How does an antibody grip a surface that mixes charged side chains with exposed aromatic rings? Charges give up water when they are buried and need partners in return, while rings need something to lie against. That was the problem posed by this site on a DUF3791 domain-containing protein from Bacteroidales, where helices and a loop brought lysine, arginine and glutamate together with tryptophan and tyrosine.

The target sequence: MDLEINDKNLYLLLPGKVSRMVQIYSHEYNIPIIEALKRFYLSDTYKKLADETTKLWHYGAVALYQEFIDELKNKENENGNK

The starting antibody Fv: VH: QVQLVQSGAEVKKPGASVKVSCKASGYTFTYYILSWVRQAPGQGLEWMGVINGGGSTVYAQKLQGRVTMTTDTSTSTAYMELRSLRSDDTAVYYCARDGGYGFDVWGQGTTVTVSS VL: DIQMTQSPSSLSASVGDRVTITCRASEDIYNDLSWYQQKPGKAPKLLIYAADSLETGVPSRFSGSGSGTDFTLTISSLQPEDFATYYCQQEYRGVTFGQGTKLEIK

Folding the sequences together gives this model.
């Protein structure tokens, strides 16, 4: 199921929390900022962020970053060889 | 240019309700989340809860069941209603904008006095 | 909940002094800490975000440091207008303020 950006969820991509989280990711992993944003946008962490019931939207950018990095590490382990 | 302007002071009796407004200007209202923070006389800052651009809320556990936060996006206005007021709800109530870089814009505060 | 403890609760200092205020988090909040200045009768004003980043328009005599659980706000040369109460605040998970530090200029 594709997540679409619209007026109802645009606040999740504001210059604040998501921008800060994506900048941390881009810097730490030496990934171009646009690519880092794309990877986050397609992640399960973003889906949780967009799901109002998780309440993740009120957590800070660093907490969101840790959630996203944990997801990446878990997916690497599931694939067994990254 | 970025401003949060709050409604005026209120005097209430115990058991009543109060509804404070916070009108935003100078930015795209739905792109930021808004927190409400109160400060009793001579005391520190106490976070009350937060509302996002989609209207979802998280409230401080202490206030769960007594507080309702809403927005009207057509007027760029947030509201905080506190019910079943007690004397220890006497405080200055602030709204504050959060874009992930701290609370960078604050309303001027609304004094709510609860007295018999 | 993440508890934030400030030290000292109050202090007096002279114009020109170097002042430090500390803040301790009950758990690792990385660098997701902000500092605010509040003058009597006014709303708080953001000074520092992300532990050490100076907000636009804040004088350079203010600086922040620390990460993890221990944080410091420093005023390198105290000015008369710095009389205020200072608060730290985490927003790593939810929002919690420290109890405040009242700075008196004498």
């Amino acid at each position: 199921m594709d997540l679409e950006i619209n007026d109802k969820n645009l606040y999740l991509l504001l210059p604040g929390k998501v921008s800060r989280m994506v900048q941390i990711y881009s810097h730490e992993y030496n990934i171009p900022i646009i690519e880092a944003l794309k990877r986050f946008y397609l992640s399960d962490t973003y889906k949780k962020l967009a799901d109002e019931t998780t309440k993740l939207w009120h957590y800070g950018a660093v907490a969101l970053y840790q959630e996203f990095i944990d997801e990446l590490k878990n997916k690497e382990n599931e694939n067994g060889n990254k | 240019q970025v401003q949060l302007v709050q409604s005026g002071a209120e005097v209430k009796k115990p058991g009543a309700s109060v509804k404070v407004s916070c009108k935003a200007s100078g930015y795209t209202f739905t792109y930021y989340i808004l927190s409400w923070v109160r400060q009793a006389p001579g005391q520190g800052l106490e976070w009350m809860g937060v509302i996002n651009g989609g209207g979802s809320t998280v409230y401080a556990q202490k206030l769960q069941g007594r507080v309702t936060m809403t927005t009207d996006t057509s007027t760029s206005t947030a509201y905080m209603e506190l019910r079943s007021l007690r004397s220890d709800d006497t405080a200055v109530y602030y709204c504050a904008r959060d874009g992930g870089y701290g609370f960078d814009v604050w309303g001027q505060g609304t004094t709510v006095t609860v007295s018999s | 909940d993440i508890q934030m403890t400030q030290s000292p609760s109050s202090l007096s200092a002279s114009v020109g002094d170097r002042v430090t205020i500390t803040c301790r988090a009950s758990e690792d909040i990385y660098n997701d800490l902000s500092w605010y200045q509040q003058k009597p009768g006014k709303a708080p004003k953001l000074l520092i975000y992300a532990a050490d980043s100076l907000e636009t328009g804040v004088p350079s005599r203010f600086s922040g440091s620390g990460s993890g659980t221990d944080f410091t706000l420093t005023i390198s040369s105290l000015q008369p207008e710095d009389f205020a109460t200072y608060y730290c605040q985490q927003e790593y998970r939810g929002v919690t303020f420290g109890q405040g530090t009242k700075l008196e200029i004498k």

Every structure and binding effect described here was predicted by computer, and none was measured. Residues are numbered sequentially along each chain.

At the outset, heavy Ile33, Val50, Asn52, Ser56 and Val58 surrounded the target's Trp57. Heavy CDR3 lay against target Gly16, Lys17 and Arg20, and the light chain covered the target from Tyr59 to Gln66.

## Design 1

We begin with heavy Gly100→Leu and light Arg93→Lys, a form predicted to perform better against the target than the starting design. Leucine kept glycine's backbone hydrogen bond to target Arg20 and added packing on Gly16, whose lack of a side chain plausibly left room. Lys93 touched target Ala63 as well as Tyr59. Some neighbouring contacts went, including light Asn31's hydrogen bond to Arg20. Either substitution could have supplied the gain, and both were carried forward.

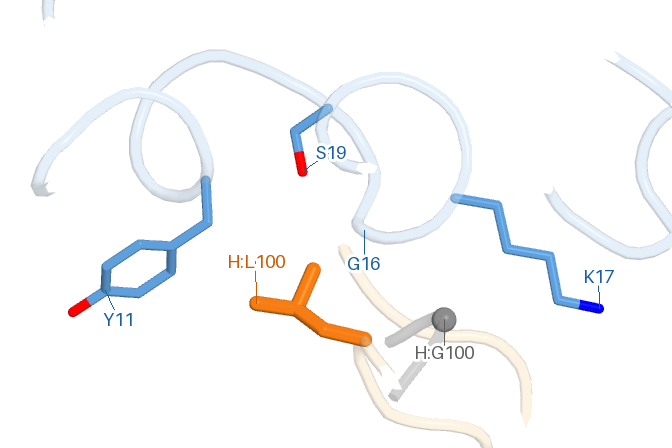
Heavy Gly100→Leu near target Gly16 and Lys17, with the old side chain gray, the new one orange and target residues blue. Only one of the repeated predictions is pictured each time, with dashes for its possible hydrogen bonds; the discussion ignores those that don't recur across predictions.

## Design 2

After heavy Leu100→Gly and Tyr101→His, predicted affinity stood below that of the best design so far. Histidine packed on target Arg20 as tyrosine had, but glycine only grazed Gly16, Lys17 and Arg20. Hydrogen bonds shifted elsewhere, and heavy Asp98 lost its salt bridge to target Lys17. Leucine's packing may have mattered, although histidine confounded the test.

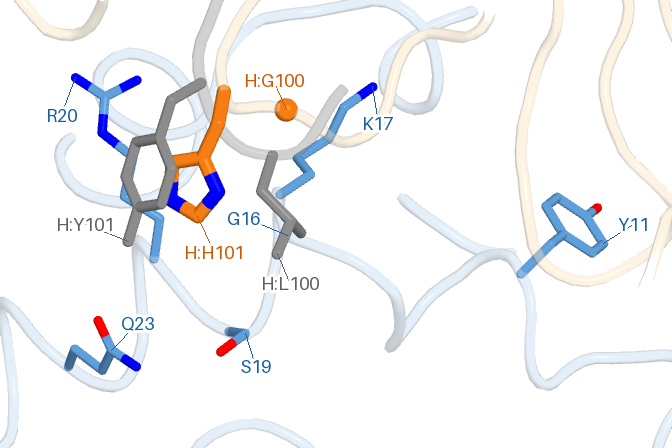
Heavy Leu100→Gly and Tyr101→His beside target Gly16, Lys17 and Arg20.

## Design 3

Heavy Thr57→Leu with light Lys93→Met left the predicted hold on the target far looser. Threonine's backbone had hydrogen-bonded to target Lys55, and the light-chain lysine had rested on Tyr59 and Ala63. The new complex could not be placed reliably, so the contacts offered no explanation.

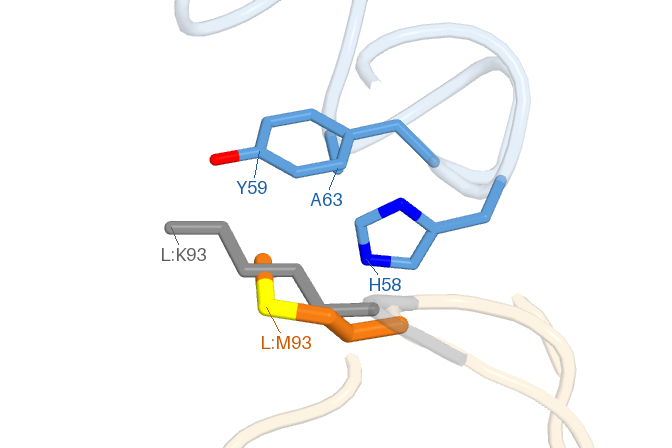
Light Lys93→Met with target His58, Tyr59 and Ala63.

## Design 4

The form carrying heavy Tyr32→Asn and light Gly94→Pro was predicted to perform worse than the best design so far. Asparagine lost tyrosine's faint touch on target Tyr11, while proline brushed His58 but no longer Tyr59. Such marginal contacts explained little, though proline may have constrained a loop that needed glycine's freedom.

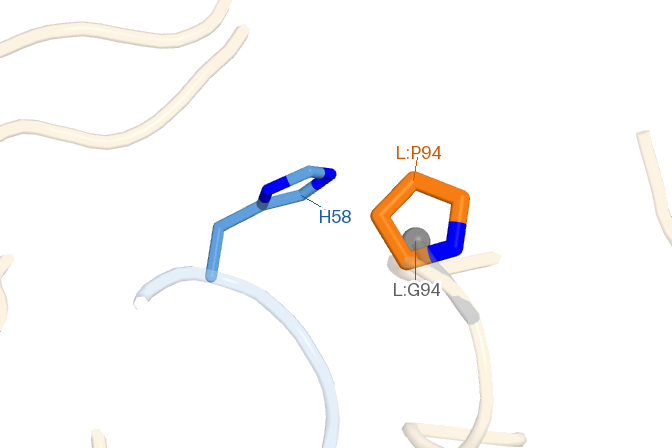
Light Gly94→Pro next to target His58.

## Design 5

With light Tyr92→His alone, computed affinity fell below that of the best design so far. Tyrosine had packed on target Val62 and Ala63 while its backbone hydrogen-bonded to that of Gly60. Histidine gave no dependable pose. A smaller, more polar ring presumably suited that nonpolar patch less well.

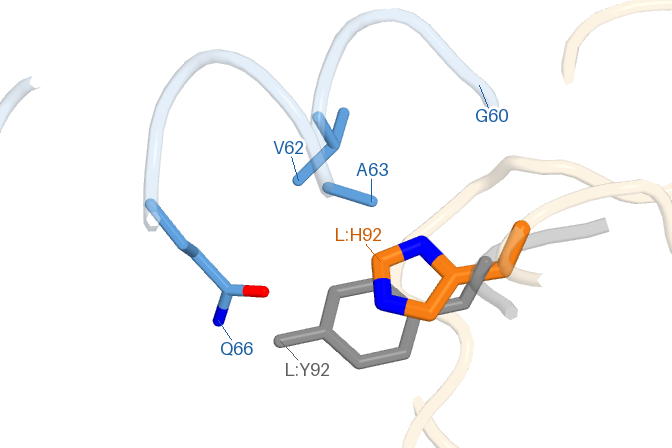
Light Tyr92→His among target Gly60, Val62, Ala63 and Gln66.

## Design 6

Heavy Ile51→Tyr and light Lys93→Tyr made the modelled grip much looser. Isoleucine had scarcely reached target Trp57, whereas lysine had packed on Tyr59 and Ala63. Either new ring might have been too bulky, but the binding geometry was too uncertain to tell.

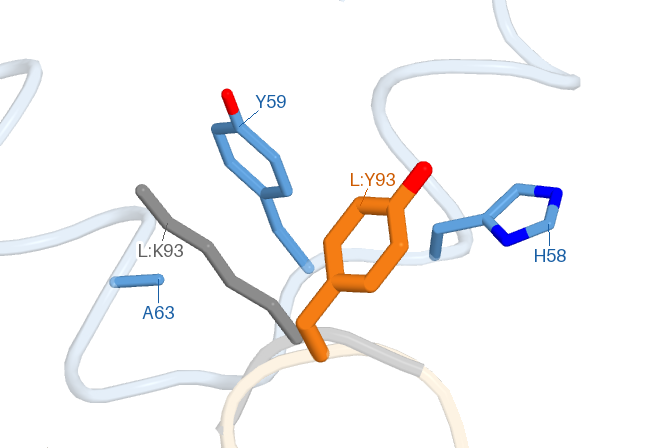
Light Lys93→Tyr by target His58, Tyr59 and Ala63.

## Design 7

Next came heavy Tyr32→Phe and Val58→Ile, which performed worse in the prediction than the best design so far. Phenylalanine traded a glancing contact with target Tyr11 for packing on Pro15. Isoleucine kept valine's partners, target Lys55, Trp57 and His58, and heavy Trp47 and Val50 now reached His58 too. Notice that added contacts did not mean a better design; they left this result unexplained.

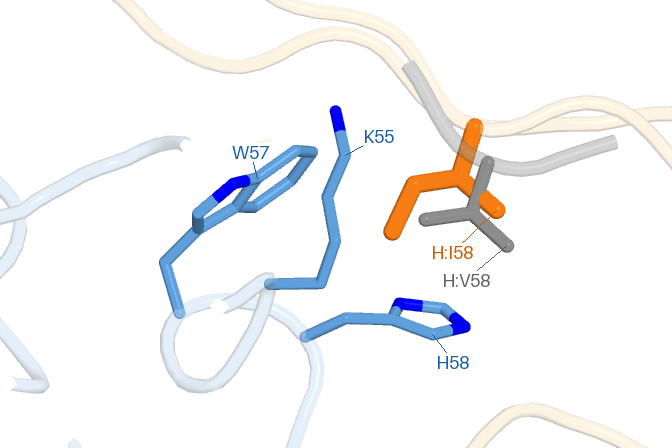
Heavy Val58→Ile against target Lys55, Trp57 and His58.

## Design 8

Predicted affinity after heavy Val58→Leu, light Asp32→Ile and light Lys93→Val stood far below that of the best design so far. The original residues had packed, respectively, around target Trp57, on Val62, and on Tyr59 and Ala63. With these all disturbed and no trustworthy pose, no single cause could be identified.

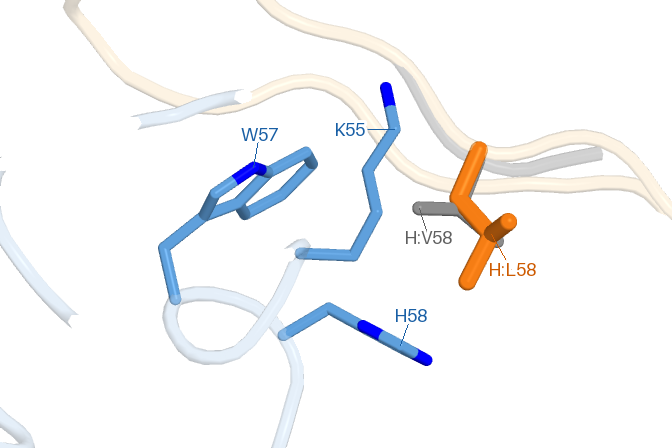
Heavy Val58→Leu, laid onto the earlier design's pose, with target Lys55, Trp57 and His58.

## Design 9

Heavy Thr57→Pro, light Ser53→Tyr and light Lys93→His loosened the predicted hold. Proline, which has no backbone NH and restricts the chain, lost threonine's hydrogen bond to target Lys55, and neighbouring heavy Ser56 came off Trp57. Histidine kept target Tyr59 but lost Ala63, while light position 53 stayed out of contact. Either set of losses could have contributed.

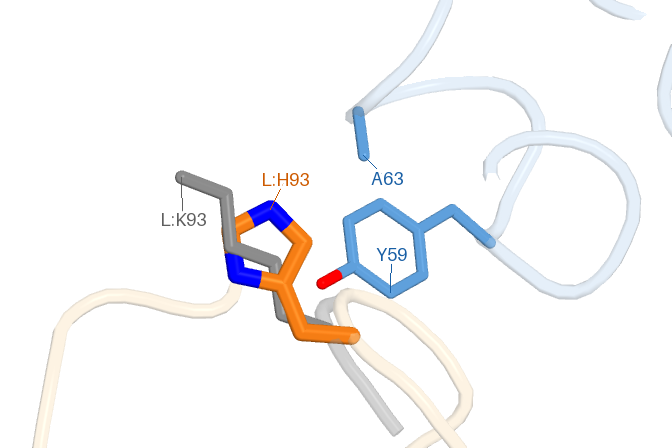
Light Lys93→His beside target Tyr59 and Ala63.

## Design 10

The heavy Ile51→Phe, light Tyr92→Ile form was predicted to perform far worse than the best design so far. Heavy Ile51 had only skimmed target Trp57, but light Tyr92 had engaged Gly60, Val62 and Ala63. No reliable arrangement emerged. Both aromatic substitutions at heavy 51 had now fared badly, though neither was tested alone.

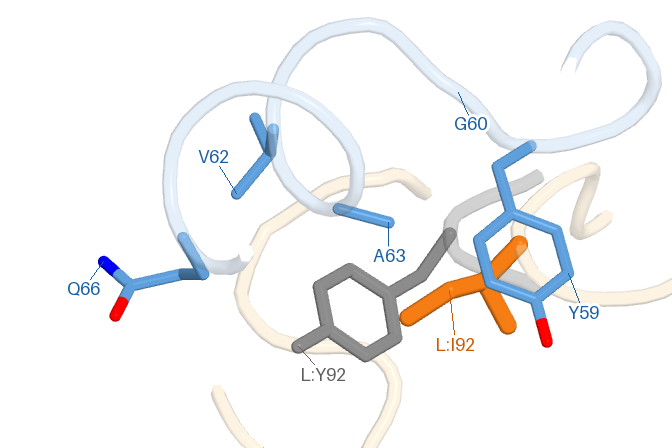
Light Tyr92→Ile near target Gly60, Val62 and Ala63.

## Design 11

After heavy Ile33→Gln, predicted affinity stood above that of the best design so far. Glutamine preserved isoleucine's packing on target Trp57 and added a hydrogen bond to Lys17. This was a lone substitution, so the credit was clear. The likely reason was that glutamine's methylenes could lie on the ring while its amide met the lysine. It was kept.

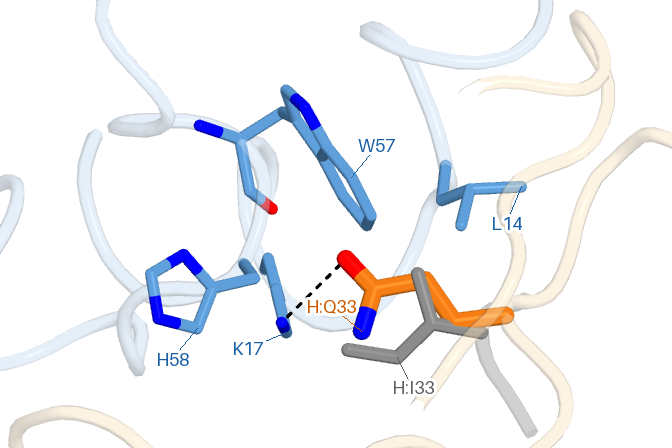
Heavy Ile33→Gln with target Leu14, Lys17, Trp57 and His58.

## Design 12

Heavy Tyr101→Asp and light Val95→Thr left the modelled hold tighter than that of design 11. Where tyrosine had packed on target Arg20, aspartate formed a salt bridge, and heavy Leu100 gained packing on Lys17. Light position 95 made no lasting contact before or after. Pairing carboxylate with guanidinium was the likelier cause, although it was not isolated. Both substitutions went forward.

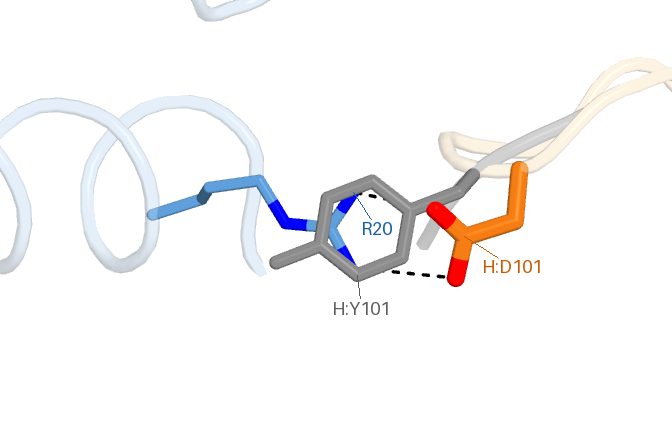
Heavy Tyr101→Asp facing target Arg20.

## Design 13

With heavy Leu100→Trp, heavy Asp101→Gln and light Tyr30→Asn, the antibody was predicted to perform far worse than the best design so far. Tryptophan lay on target Pro15 in place of leucine's Gly16, Lys17 and Arg20. Neutral glutamine lost the Arg20 salt bridge, and asparagine kept Val62 but lost Gln66. Heavy CDR3 appeared to have slipped from its place on the helix.

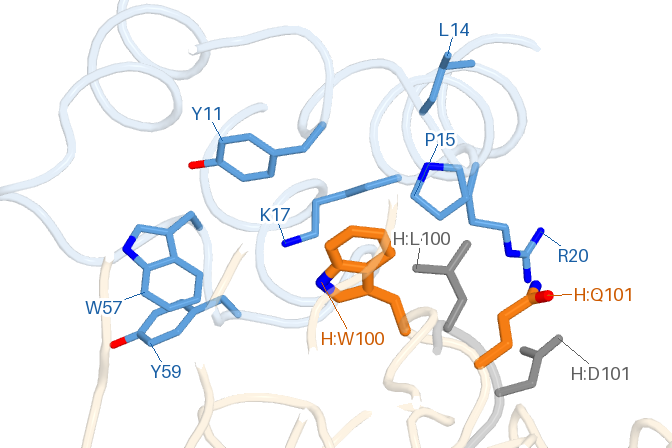
Heavy Leu100→Trp and Asp101→Gln near target Pro15, Lys17 and Arg20.

## Design 14

Heavy Val50→Tyr with Thr57→Gly put computed affinity far below that of the best design so far. Valine had packed on target Trp57, and threonine's backbone had bonded to Lys55. Tyrosine may have crowded the tryptophan, or glycine may have slackened the loop; without a credible pose, both remained conjecture.

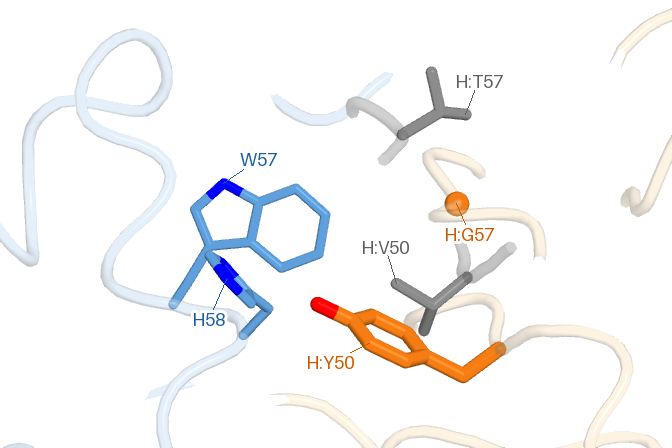
Heavy Val50→Tyr and Thr57→Gly by target Trp57 and His58.

## Design 15

Heavy Gly54→Phe and light Tyr92→Asp left the predicted grip much looser. Glycine had hardly touched target Tyr11, while the light-chain tyrosine had covered Val62 and Ala63. The complex could not be positioned with confidence, but a carboxylate would plausibly have been a poor partner for those nonpolar side chains.

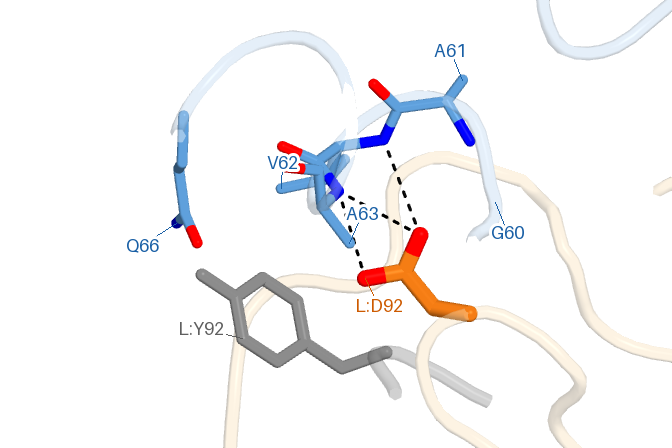
Light Tyr92→Asp among target Gly60, Val62 and Ala63.

## Design 16

The form with heavy Tyr31→Gln, heavy Gly54→Arg and light Glu91→Lys was predicted to perform better than the best design so far. Arginine, replacing a nearly contactless glycine, packed on target Glu52 and formed a salt bridge with it. Lys91 restored a backbone hydrogen bond to target Gly60 that had faded since the start. Gln31 gave up a faint touch on target Leu14, and heavy Thr57 lost its bond to Lys55. The new charge pair was an attractive explanation, but the substitutions arrived together and were all kept.

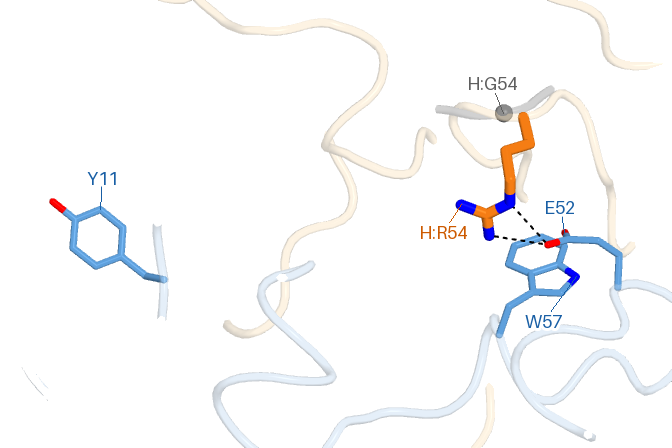
Heavy Gly54→Arg with target Tyr11, Glu52 and Trp57.

## Design 17

Light Tyr92→His, tried on this new background, gave a predicted affinity below that of the best design so far. Histidine retained the backbone bond to target Gly60 and the packing on Val62 and Ala63, and light Asp32 gained contact with Val62. The contacts therefore did not explain the decline, though histidine may have covered the same patch less effectively.

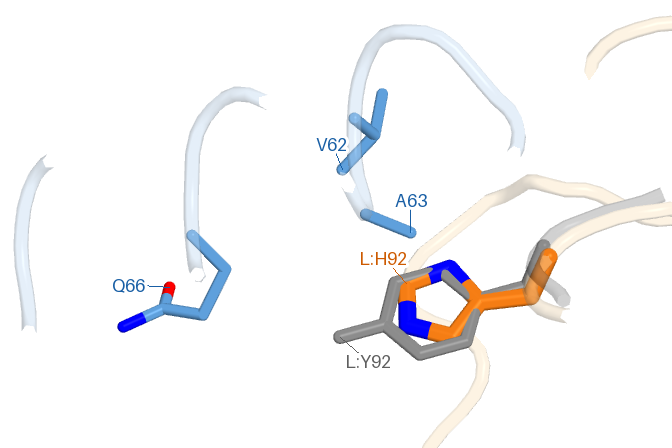
Light Tyr92→His against target Val62, Ala63 and Gln66.

## Design 18

Heavy Leu100→Tyr, heavy Asp101→Pro and light Lys93→Asn made the predicted hold far looser. Tyrosine packed on target Gly16 and Arg20 and hydrogen-bonded to the arginine, but lost Lys17. Proline abandoned the Arg20 salt bridge, and asparagine kept Tyr59 without reaching Ala63. The new hydrogen bond apparently could not offset those losses.

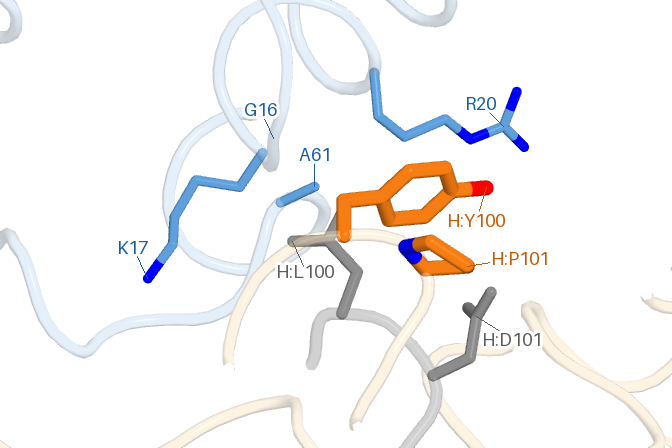
Heavy Leu100→Tyr and Asp101→Pro beside target Gly16, Lys17 and Arg20.

## What this target wants

The best overall was design 16, predicted to bind far better than the start, with moderate confidence in its interface. It had gained heavy Gln31, Gln33, Arg54, Leu100 and Asp101, and light Lys91, Lys93 and Thr95.

Its sequence: VH: QVQLVQSGAEVKKPGASVKVSCKASGYTFTQYQLSWVRQAPGQGLEWMGVINGRGSTVYAQKLQGRVTMTTDTSTSTAYMELRSLRSDDTAVYYCARDGLDGFDVWGQGTTVTVSS VL: DIQMTQSPSSLSASVGDRVTITCRASEDIYNDLSWYQQKPGKAPKLLIYAADSLETGVPSRFSGSGSGTDFTLTISSLQPEDFATYYCQQKYKGTTFGQGTKLEIK

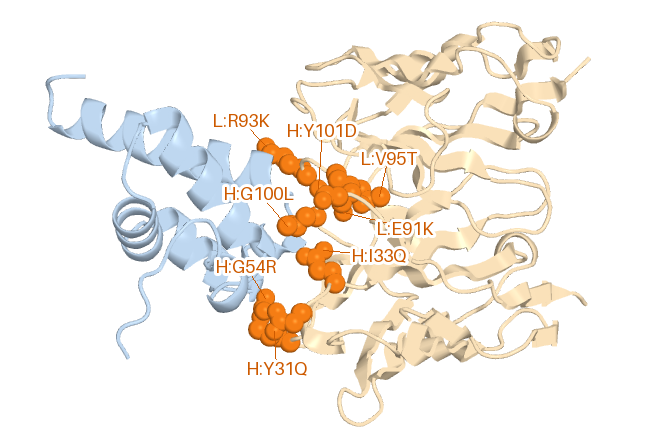
The whole final complex, with the target pale blue, the binder pale orange and side chains that differ from the start as orange spheres.

So what did the predictions favor? They favored complementary charges, with heavy Asp101 at target Arg20 and heavy Arg54 at target Glu52, and with heavy Asn52 and Ser56 also hydrogen-bonding to that glutamate. Around target Trp57 they favored compact valines at heavy 50 and 58, and glutamine at heavy 33, although its bond to Lys17 did not persist in the final model. At heavy 100 they favored a medium-sized aliphatic side chain against target Gly16, Lys17 and Arg20.

On the light chain, they favored tyrosines at 30 and 92 over target Val62, backbone bonds from 91 and 92 to Gly60, and a long lysine at 93 spanning Tyr59 and Ala63.

Most substitutions came in groups, so the cautions are tentative. The predictions went against aromatic rings at heavy 50, 51 and 100, prolines in the contacting loops, removal of the heavy 101 carboxylate, and every replacement tried for light Lys93. The firmest warning concerned light Tyr92, where even histidine, tested alone on two backgrounds, lowered predicted affinity.